# A helical minibinder on peptide deformylase: design notes

## The two chains and the site

Target, peptide deformylase from the Parcubacteria group (possibly one domain of it): MAKIYPIIKSKNPLLRKVSSEIEPAKFGSNLLKKLFLDMTATMYKKDGIGLAAPQISKNIRMVVINTAEGPICMINPVITKRSTTQELGEEGCLSVPGVFGQVNRYKSVDCQFIDENGQKNLIKANKMMARVIQHEIDHLDGILFIDKLEPGSKSSDRKTERPAVKK

Starting binder, 84 residues: MEELKRIRDELLKLLADPEFEERVRRALPKEEDRRDLYELMESLVDSLERVIAEGPEATDDKVNFNLHKFKFVMEQIDEALKNQ

Predicted starting complex, target first:
């Protein structure tokens, strides 16, 4: 059975560290495949669209992203190309519960990464996918979306703060 | 559209099946997890019925997210029961 990790919150200084790259010797390992499974389960349980390893107290460069085709694993992700244009969009974060706001992100990005099978991949992303990739890579660099809020856009609010008891 | 109707029908069968309920109880010992699964299944049925009735302008990404979540949970159930 997959493990559900607790989500650390914005006051925890681990979220401000730069996460370490995962060594190539570990690519495709059963350990990282298990972590992908556990991060996916944690993301689903918490109703997230993405999850970065620092949010579960692991200082490594690994993220999971919820997509319409299913969850994907990105190990050592690097943005290699960015659109010339950006757009504002609403973001929230499992580590900053109840807080939302507008963040300016590139409309599209190309992202290179290693998958759970140890294979090198490239994704060309736009819209929501591009936004989520940029958000999760920021976590690996110790950056929270609240650092990038458009002035005056912060809302703490009425959108659906989940009940104290999670379902 | 036929595939969506098949998925909705299978979900309805599982929701009414006492043998499925027993498998879920054995695989997911926490009541919260069992409740979350049944809520997901009911939400999926509601979403699929809306898409079937209204056509593709119903929200599709959320339906796909929940279908993959359901598939993931069912794989966890099957894995938990393999050694019994």
């Amino acid at each position: 059975m997959a493990k559900i990790y607790p989500i650390i919150k914005s006051k925890n200084p681990l979220l401000r560290k730069v996460s370490s790259e995962i060594e190539p010797a570990k690519f495709g390992s059963n350990l990282l495949k298990k972590l992908f499974l556990d991060m996916t389960a944690t993301m689903y349980k918490k109703d997230g669209i993405g999850l970065a390893a620092p949010q579960i107290s692991k200082n490594i460069r690994m993220v999971v992203i919820n997509t319409a085709e299913g969850p994907i694993c990105m190990i050592n992700p690097v943005i290699t190309k960015r659109s010339t244009t950006q757009e504002l969009g609403e973001e929230g974060c499992l580590s900053v519960p109840g807080v939302f706001g507008q963040v300016n992100r590139y409309k599209s990005v190309d992202c290179q990464f290693i998958d759970e099978n140890g294979q090198k991949n490239l994704i060309k992303a736009n819209k929501m996918m591009a936004r989520v990739i940029q958000h999760e890579i920021d976590h690996l660099d110790g950056i929270l979306f609240i650092d990038k809020l458009e002035p005056g856009s912060k809302s703490s609010d009425r959108k659906t703060e989940r009940p104290a008891v999670k379902k | 559209m036929e595939e969506l109707k098949r998925i909705r029908d299978e979900l309805l069968k599982l929701l009414a099946d006492p043998e499925f309920e027993e498998r879920v109880r054995r695989a997911l010992p926490k009541e919260e997890d069992r409740r979350d699964l049944y809520e997901l299944m009911e939400s999926l049925v509601d979403s699929l019925e809306r898409v079937i009735a209204e056509g593709p302008e119903a929200t599709d990404d959320k339906v796909n997210f929940n279908l993959h979540k359901f598939k993931f949970v069912m794989e966890q159930i099957d894995e938990a029961l393999k050694n019994q």

Peptide deformylase removes the formyl group from the first methionine of newly made bacterial proteins. Every structure and every binding effect described here was predicted by computation; nothing was measured.

The modelled site combined a helical face of the target (Leu37, Thr40, Ala41, Tyr44 and Lys45) with its first residues, Met1 to Ile4, and a stretch from Asn66 to Gly70. Asp47 lay at one edge. The binder met this surface with its helices 3 and 4. On helix 3, Glu32, Asp33 and Asp36 formed salt bridges with the target's Lys45. On helix 4, Phe72 lay against the target's Leu37, Thr40, Ala41 and Tyr44, Lys69 reached Tyr44 and Asp47, and Asn64, Phe65 and His68 covered the Asn66–Gly70 stretch. Gln76 and Ala80 touched Met1.

## Helix 4 behind the contact face, and the acidic side of helix 3

The first design carried p.Leu67Ile, on helix 4. Leu67 had no steady contact with the target. The mutation was predicted to improve binding, and this design became the reference. Ile67 made no contact either, but the modelled pose shifted: the binder's Asp36, Leu37 and Glu39 now met the target's Ile4, Met1 and Lys45, while the three starting salt bridges to Lys45 were lost. The swap kept size and greasiness nearly constant, so any benefit was probably indirect.

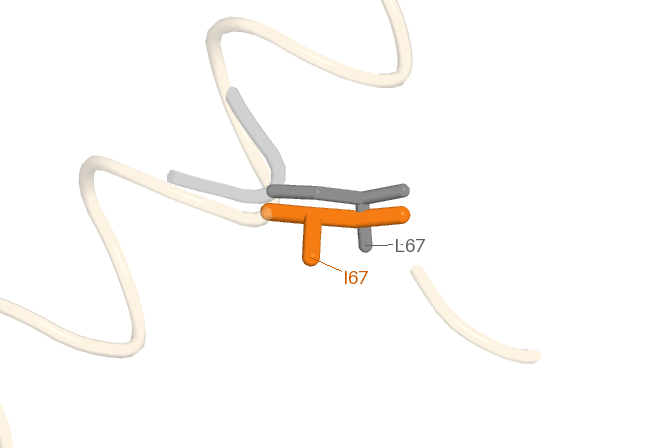
This close-up shows p.Leu67Ile, with the old side chain in gray and the new one in orange; no target residue, blue in these views, is close enough to be drawn. The close-ups each come from a single predicted structure, whose polar contacts are dashed; some don't hold up in repeat predictions, and the text doesn't count them.

The next design combined three helix 3 mutations, p.Glu32Ala, p.Asp36Gln and p.Glu39Asp. In the reference, Glu32 had no steady contact, Asp36 hydrogen-bonded to the backbone of the target's Ile4, and Glu39 formed a salt bridge with its Lys45. The design ranked far lower in the prediction, and the reference stayed. Gln36 kept only slight contacts with Ala2, Lys3 and Ile4, and Asp39 still touched Lys45 but without the salt bridge. Losing those two polar links may explain the drop, though the mutations were not separated.

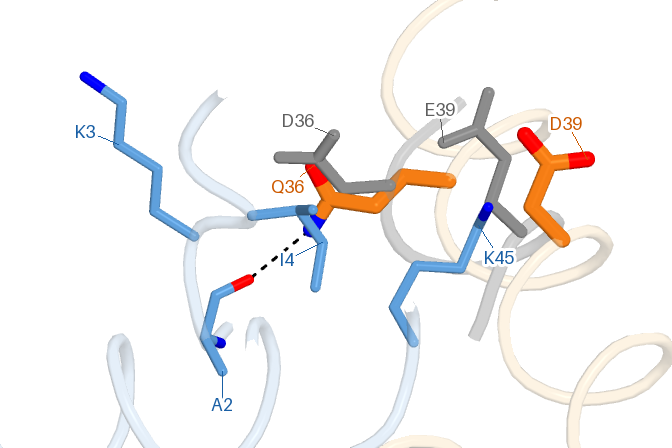
This close-up shows p.Asp36Gln and p.Glu39Asp near the target's Ala2, Lys3, Ile4 and Lys45.

## Position 65 and the Asn66–Ala68 stretch

The following design carried p.Phe65Arg, on helix 4. Phe65 lay against the target's Asn66, Thr67 and Ala68. The predicted effect was positive, and Arg65 entered the reference. It touched Asn66 and Thr67 but no longer Ala68. A long, charged side chain may suit these polar neighbors better than an aromatic ring.

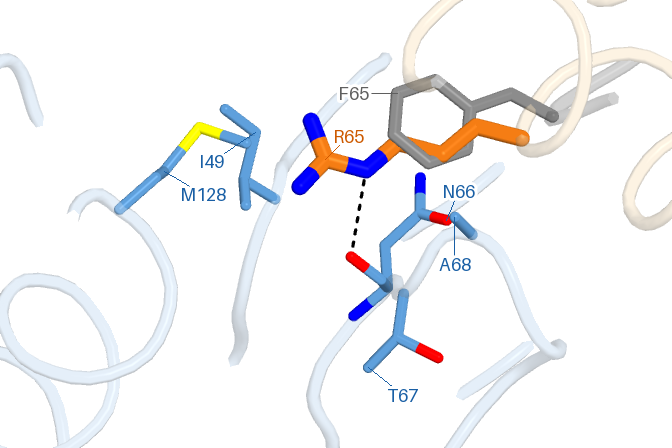
This close-up shows p.Phe65Arg near the target's Asn66, Thr67 and Ala68.

Next came p.Leu40Gln, p.Asn64Asp and p.Arg65His together. Leu40, on helix 3, had touched the target's Tyr44 and Lys45; Asn64 had touched Ala68; Arg65 had touched Asn66 and Thr67. This design came out far behind in the prediction, leaving the reference unchanged. Gln40 moved to Ile4, while Asp64 and His65 kept their predecessors' neighbors. Lys69 gained a salt bridge with Asp47 but lost its hydrogen bond to the backbone of Tyr44. The design alone could not show which mutation mattered.

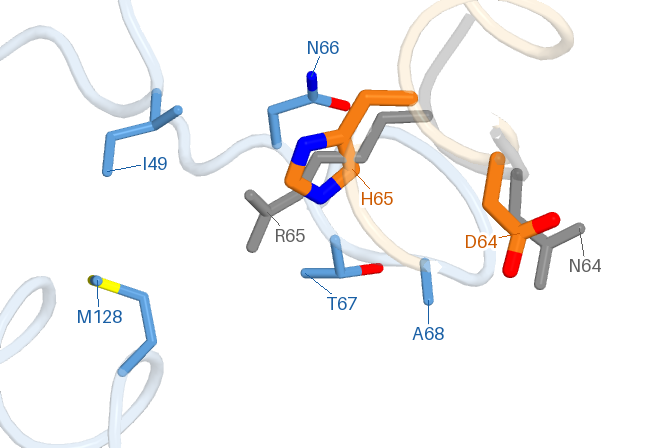
This close-up shows p.Asn64Asp and p.Arg65His near the target's Asn66, Thr67 and Ala68.

p.Arg65His was then tried alone, against the same Arg65 contacts with the target's Asn66 and Thr67. Binding was predicted to be strongly impaired, so Arg65 was retained. His65 touched the same two residues, so the contact pattern does not explain the loss. Histidine is shorter and usually mostly uncharged, which may matter.

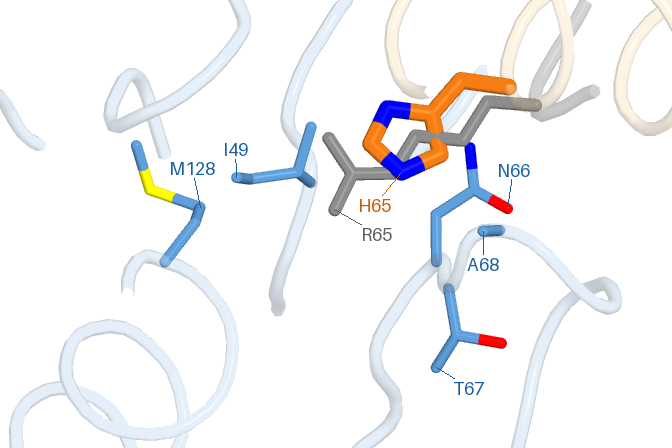
This close-up shows p.Arg65His near the target's Asn66, Thr67 and Ala68.

## The loop before helix 4, and the Met1 end

p.Thr59Ser changed a loop residue with no steady target contact. The predicted effect was close to neutral, and the reference was kept. Ser59 made no steady contact either, in keeping with a small change away from the interface.

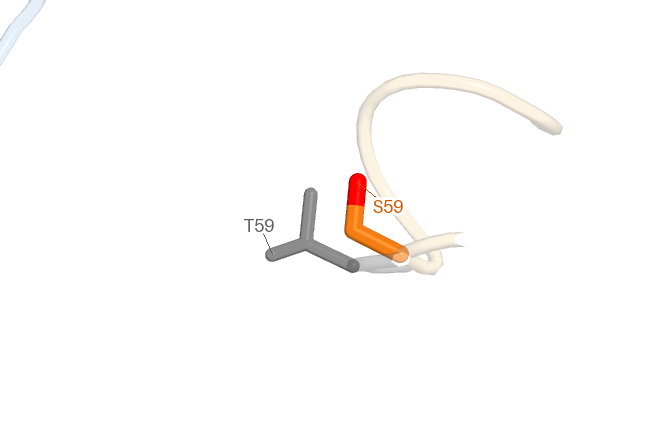
This close-up shows p.Thr59Ser, with no target residue close enough to be drawn.

Another design joined p.Arg65Ile, p.Gln76Tyr and p.Glu79Tyr, all on helix 4. Arg65 held its place by the target's Asn66 and Thr67, Gln76 touched Met1 and hydrogen-bonded to the backbone of Ala2, and Glu79 only grazed Met1. It ranked far lower in the prediction, and the reference stood. The model gave no reliable placement for the new side chains, so no contact-based reason can be offered.

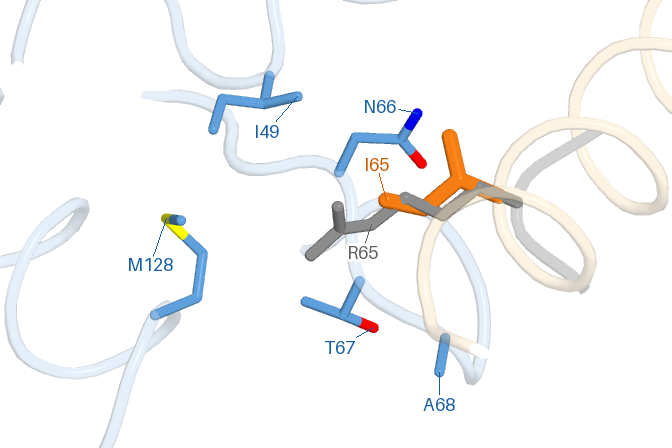
This close-up shows p.Arg65Ile near the target's Asn66, Thr67 and Ala68.

## Helix 3 against Tyr44 and Lys45, with helix 4 alongside

p.Leu40Glu replaced the helix 3 leucine that touched the target's Tyr44 and Lys45. The predicted effect was strongly negative, and Leu40 stayed. Glu40 had no steady contact, and nearby contacts from Asp36, Glu39 and Ser43 disappeared, although Ala80 gained Met1. A charged side chain probably could not replace the greasy contact of leucine.

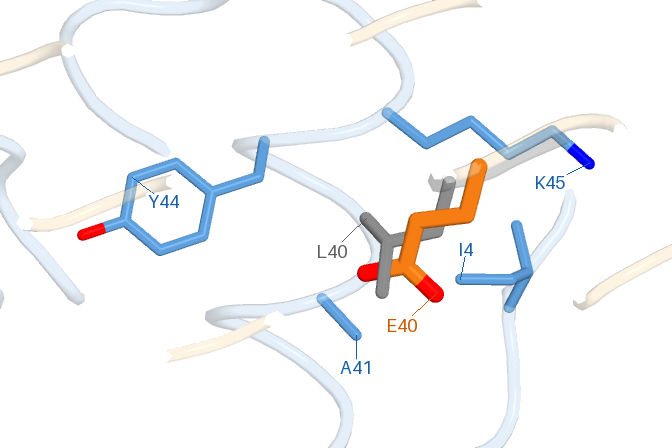
This close-up shows p.Leu40Glu near the target's Ile4, Ala41, Tyr44 and Lys45.

The next design held p.Glu42Asp, p.Arg65Ile and p.Lys69Gln. Glu42, on helix 3, had no steady contact; Arg65 touched the target's Asn66 and Thr67; Lys69 lay on Tyr44 and hydrogen-bonded to its backbone. The design fell far behind in the prediction and was not carried forward. Its modelled pose was too uncertain to interpret, and the three effects could not be separated.

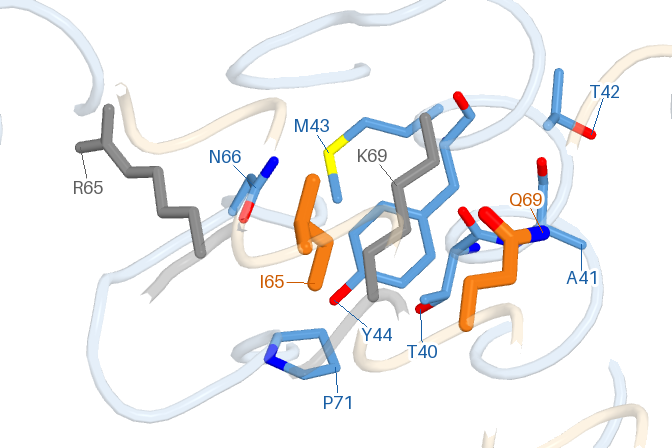
This close-up shows p.Arg65Ile and p.Lys69Gln laid onto the earlier design's pose, near the target's Thr40, Ala41, Tyr44 and Asn66.

p.Glu32Trp changed a helix 3 residue that made only a slight contact with the target's Lys3. It was predicted to bind about as well as the reference, which was kept. Trp32 found no steady contact, so little was lost and nothing visible gained.

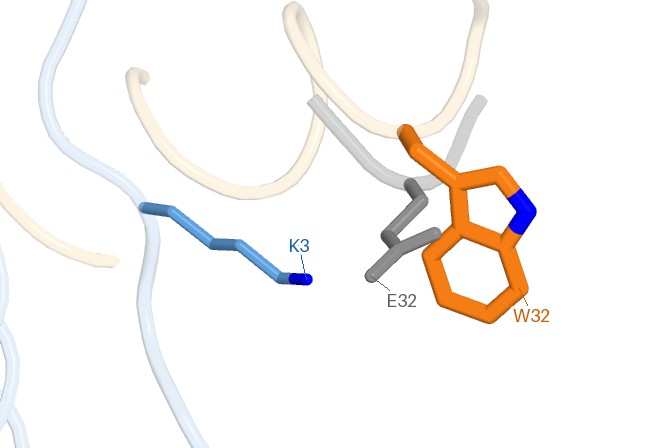
This close-up shows p.Glu32Trp near the target's Lys3.

p.Arg65Asn returned to the residue beside the target's Asn66 and Thr67. It was predicted to impair binding severely, and Arg65 remained. Asn65 made only faint contacts with Asn66, Thr67 and Ala68, as might be expected of a much shorter, uncharged side chain. Elsewhere, the binder's Arg50 came near the target's Arg162, a pairing of like charges.

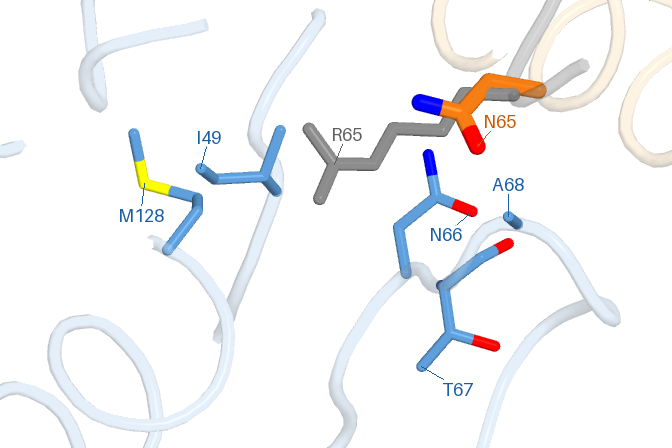
This close-up shows p.Arg65Asn near the target's Asn66, Thr67 and Ala68.

Three mutations then came together: p.Asp36Glu, p.Leu40Ile and p.Arg65Gln. Asp36 had hydrogen-bonded to the backbone of the target's Ile4, Leu40 had touched Tyr44 and Lys45, and Arg65 had touched Asn66 and Thr67. The design ranked far lower in the prediction; the reference held. The pose shifted. Glu36 and Asp33 formed salt bridges with Lys45, and Gln65 hydrogen-bonded to the backbone of Asn66, but Ile40 had no steady contact, and Leu37, Glu39 and Ser43 lost theirs. The new polar links evidently did not offset the whole change, whose parts remain unseparated.

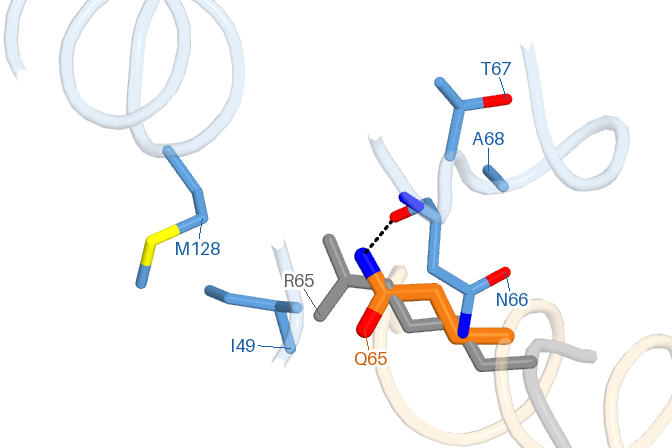
This close-up shows p.Arg65Gln near the target's Asn66, Thr67 and Ala68.

## The Glu69–Gly70 loop and the Phe72 patch

p.His68Gln altered a helix 4 residue that lay on the target's Glu69 and Gly70 and hydrogen-bonded to the backbone of Ala68. The prediction showed essentially no change, and His68 stayed in the reference. Gln68 lost the hydrogen bond but still covered Glu69 and Gly70, which may have been enough.

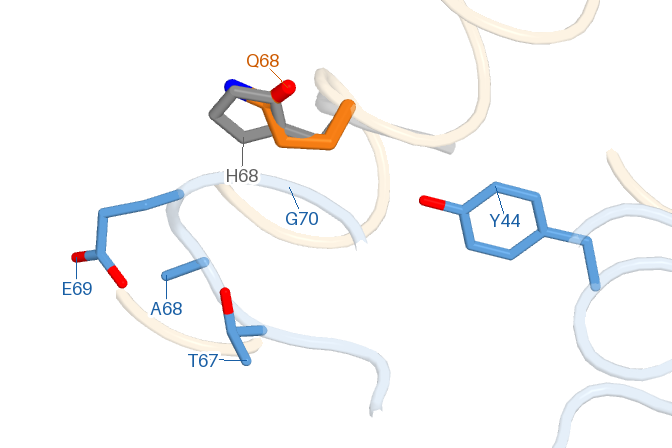
This close-up shows p.His68Gln near the target's Ala68, Glu69 and Gly70.

p.Phe72Trp enlarged the helix 4 aromatic that met the target's Leu37, Thr40, Ala41 and Tyr44. It came out behind in the prediction, and Phe72 was kept. Trp72 touched the same four residues, but the pose shifted: salt bridges from Glu32, Asp33 and Asp36 to Lys45 returned, while Asp36, Leu37 and Glu39 lost their contacts with Ile4, Met1 and Lys45. The larger side chain may have been harder to accommodate.

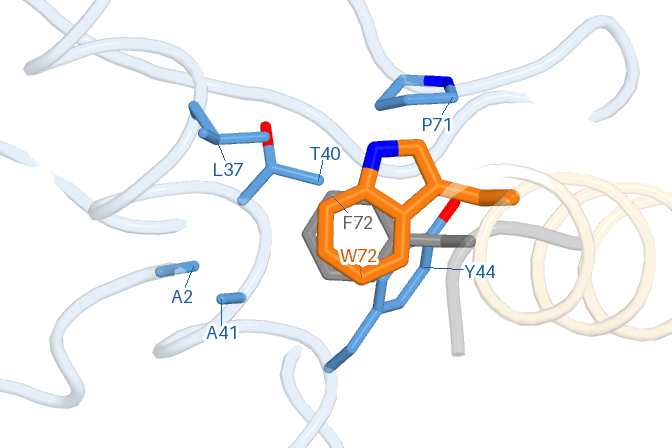
This close-up shows p.Phe72Trp near the target's Leu37, Thr40, Ala41 and Tyr44.

p.His68Asn tested the same His68 contacts with the target's Ala68, Glu69 and Gly70. Predicted binding was worse, and the reference did not change. Asn68 kept the hydrogen bond to Ala68 and the contact with Gly70 but lost Glu69, even as Lys69 gained a salt bridge with Asp47. The shorter side chain probably covered the loop less well.

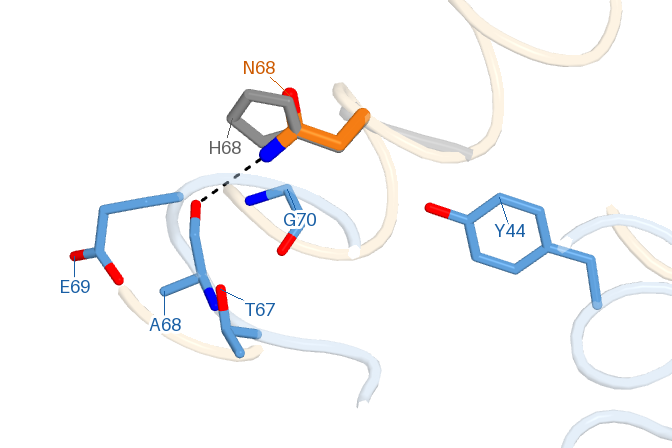
This close-up shows p.His68Asn near the target's Ala68, Glu69 and Gly70.

## Outside the contact face, and the Asp47 edge

The next design combined p.Ile7Lys on helix 1, p.Leu44Ala on helix 3 and p.Thr59Ser in the loop. None of the old residues had a steady target contact. The design was predicted to improve binding, and all three mutations entered the reference. The new residues did not touch the target either, but the binder's Ser47 gained a hydrogen bond and Lys69 a salt bridge, both to Asp47. Because p.Thr59Ser alone had been near neutral, the gain probably needed one or both of the others; which one is unresolved.

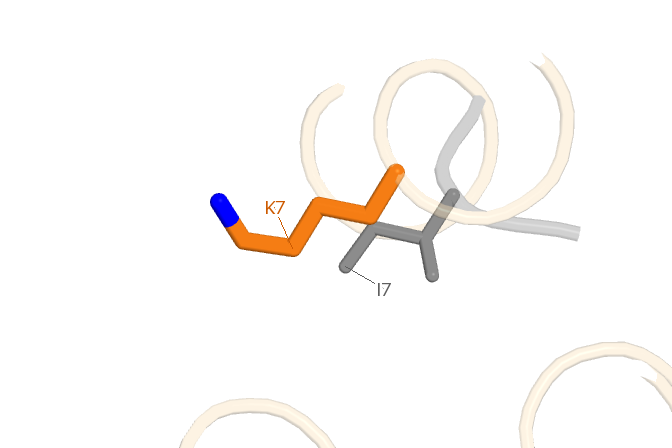
This close-up shows p.Ile7Lys, with no target residue close enough to be drawn.

p.Ser43Asp changed a helix 3 residue that touched the target's Lys45 and hydrogen-bonded to the backbone of Tyr44 and Lys45. Binding was predicted to be strongly impaired, and Ser43 was retained. Asp43 still touched Lys45 but lost the hydrogen bonds, while Leu40 lost Lys45 and both new links to Asp47 vanished. Loss of this polar network is a plausible cause.

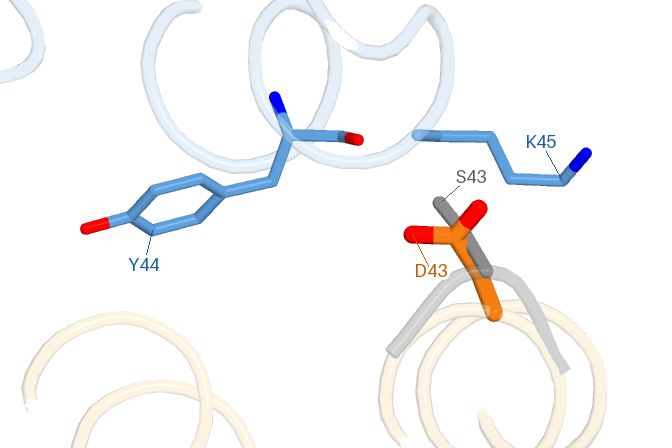
This close-up shows p.Ser43Asp near the target's Tyr44 and Lys45.

p.Arg50Lys replaced a helix 3 residue that formed a salt bridge with the target's Asp47. The predicted effect was negligible, and Arg50 stayed. Lys50 made only a slight contact with Asp47, so that salt bridge seemed to add little to the prediction, perhaps because Lys69 also engaged Asp47 in the reference.

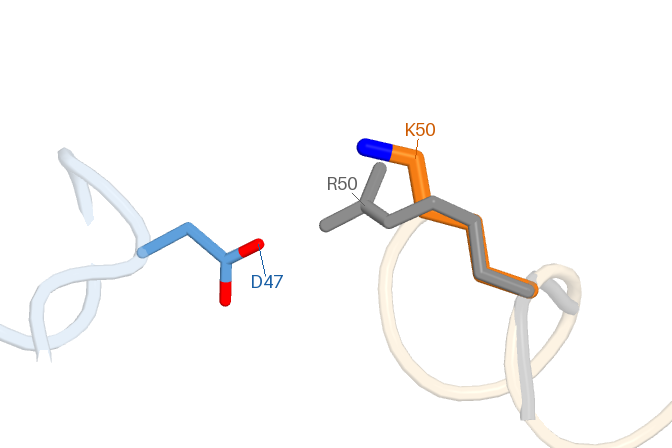
This close-up shows p.Arg50Lys near the target's Asp47.

## The whole interface, and what this target wants

The best design overall carried p.Ile7Lys, p.Leu44Ala, p.Thr59Ser, p.Phe65Arg and p.Leu67Ile, and it was predicted to bind far better than the starting binder.

Final binder: MEELKRKRDELLKLLADPEFEERVRRALPKEEDRRDLYELMESAVDSLERVIAEGPEASDDKVNRNIHKFKFVMEQIDEALKNQ

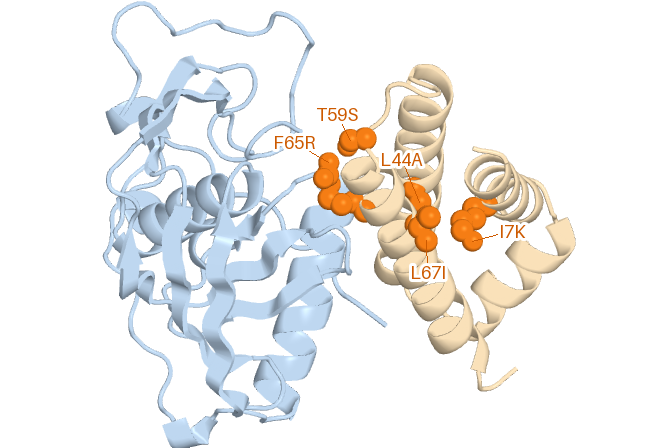
The whole final complex is shown with the target in pale blue, the binder in pale orange, and the side chains that differ from the start as orange spheres.

The predictions most clearly favored arginine at binder position 65, beside the target's Asn66 and Thr67. Phenylalanine, histidine and asparagine each ranked lower in direct comparisons; isoleucine and glutamine appeared only in mixed designs that also did badly. Length together with full positive charge is the likely advantage.

On helix 3, they favored a greasy leucine at position 40 over glutamate, and a small serine at 43, able to hydrogen-bond to the target's backbone, over aspartate. Asp36 and Glu39 appear useful for their polar links to Ile4 and Lys45, but were changed only in combination. On helix 4, phenylalanine at 72 was preferred to the bulkier tryptophan against Leu37, Thr40, Ala41 and Tyr44. Position 68 accepted histidine or glutamine, both able to cover Glu69 and Gly70, but not the shorter asparagine. Lys69 looks well matched to Tyr44 and Asp47, though it was never tested alone.

Positions 32 and 50 tolerated the changes tried singly, so they look like poor places to seek large gains. Mutations away from the contact face could still help, as p.Leu67Ile did in the prediction. What the predictions advise against is a charge in place of Leu40, loss of the Ser43 hydrogen bonds, or a shorter side chain at 65 or 68. Contacts alone are an incomplete guide: His65 kept the neighbors of Arg65 and still ranked far lower.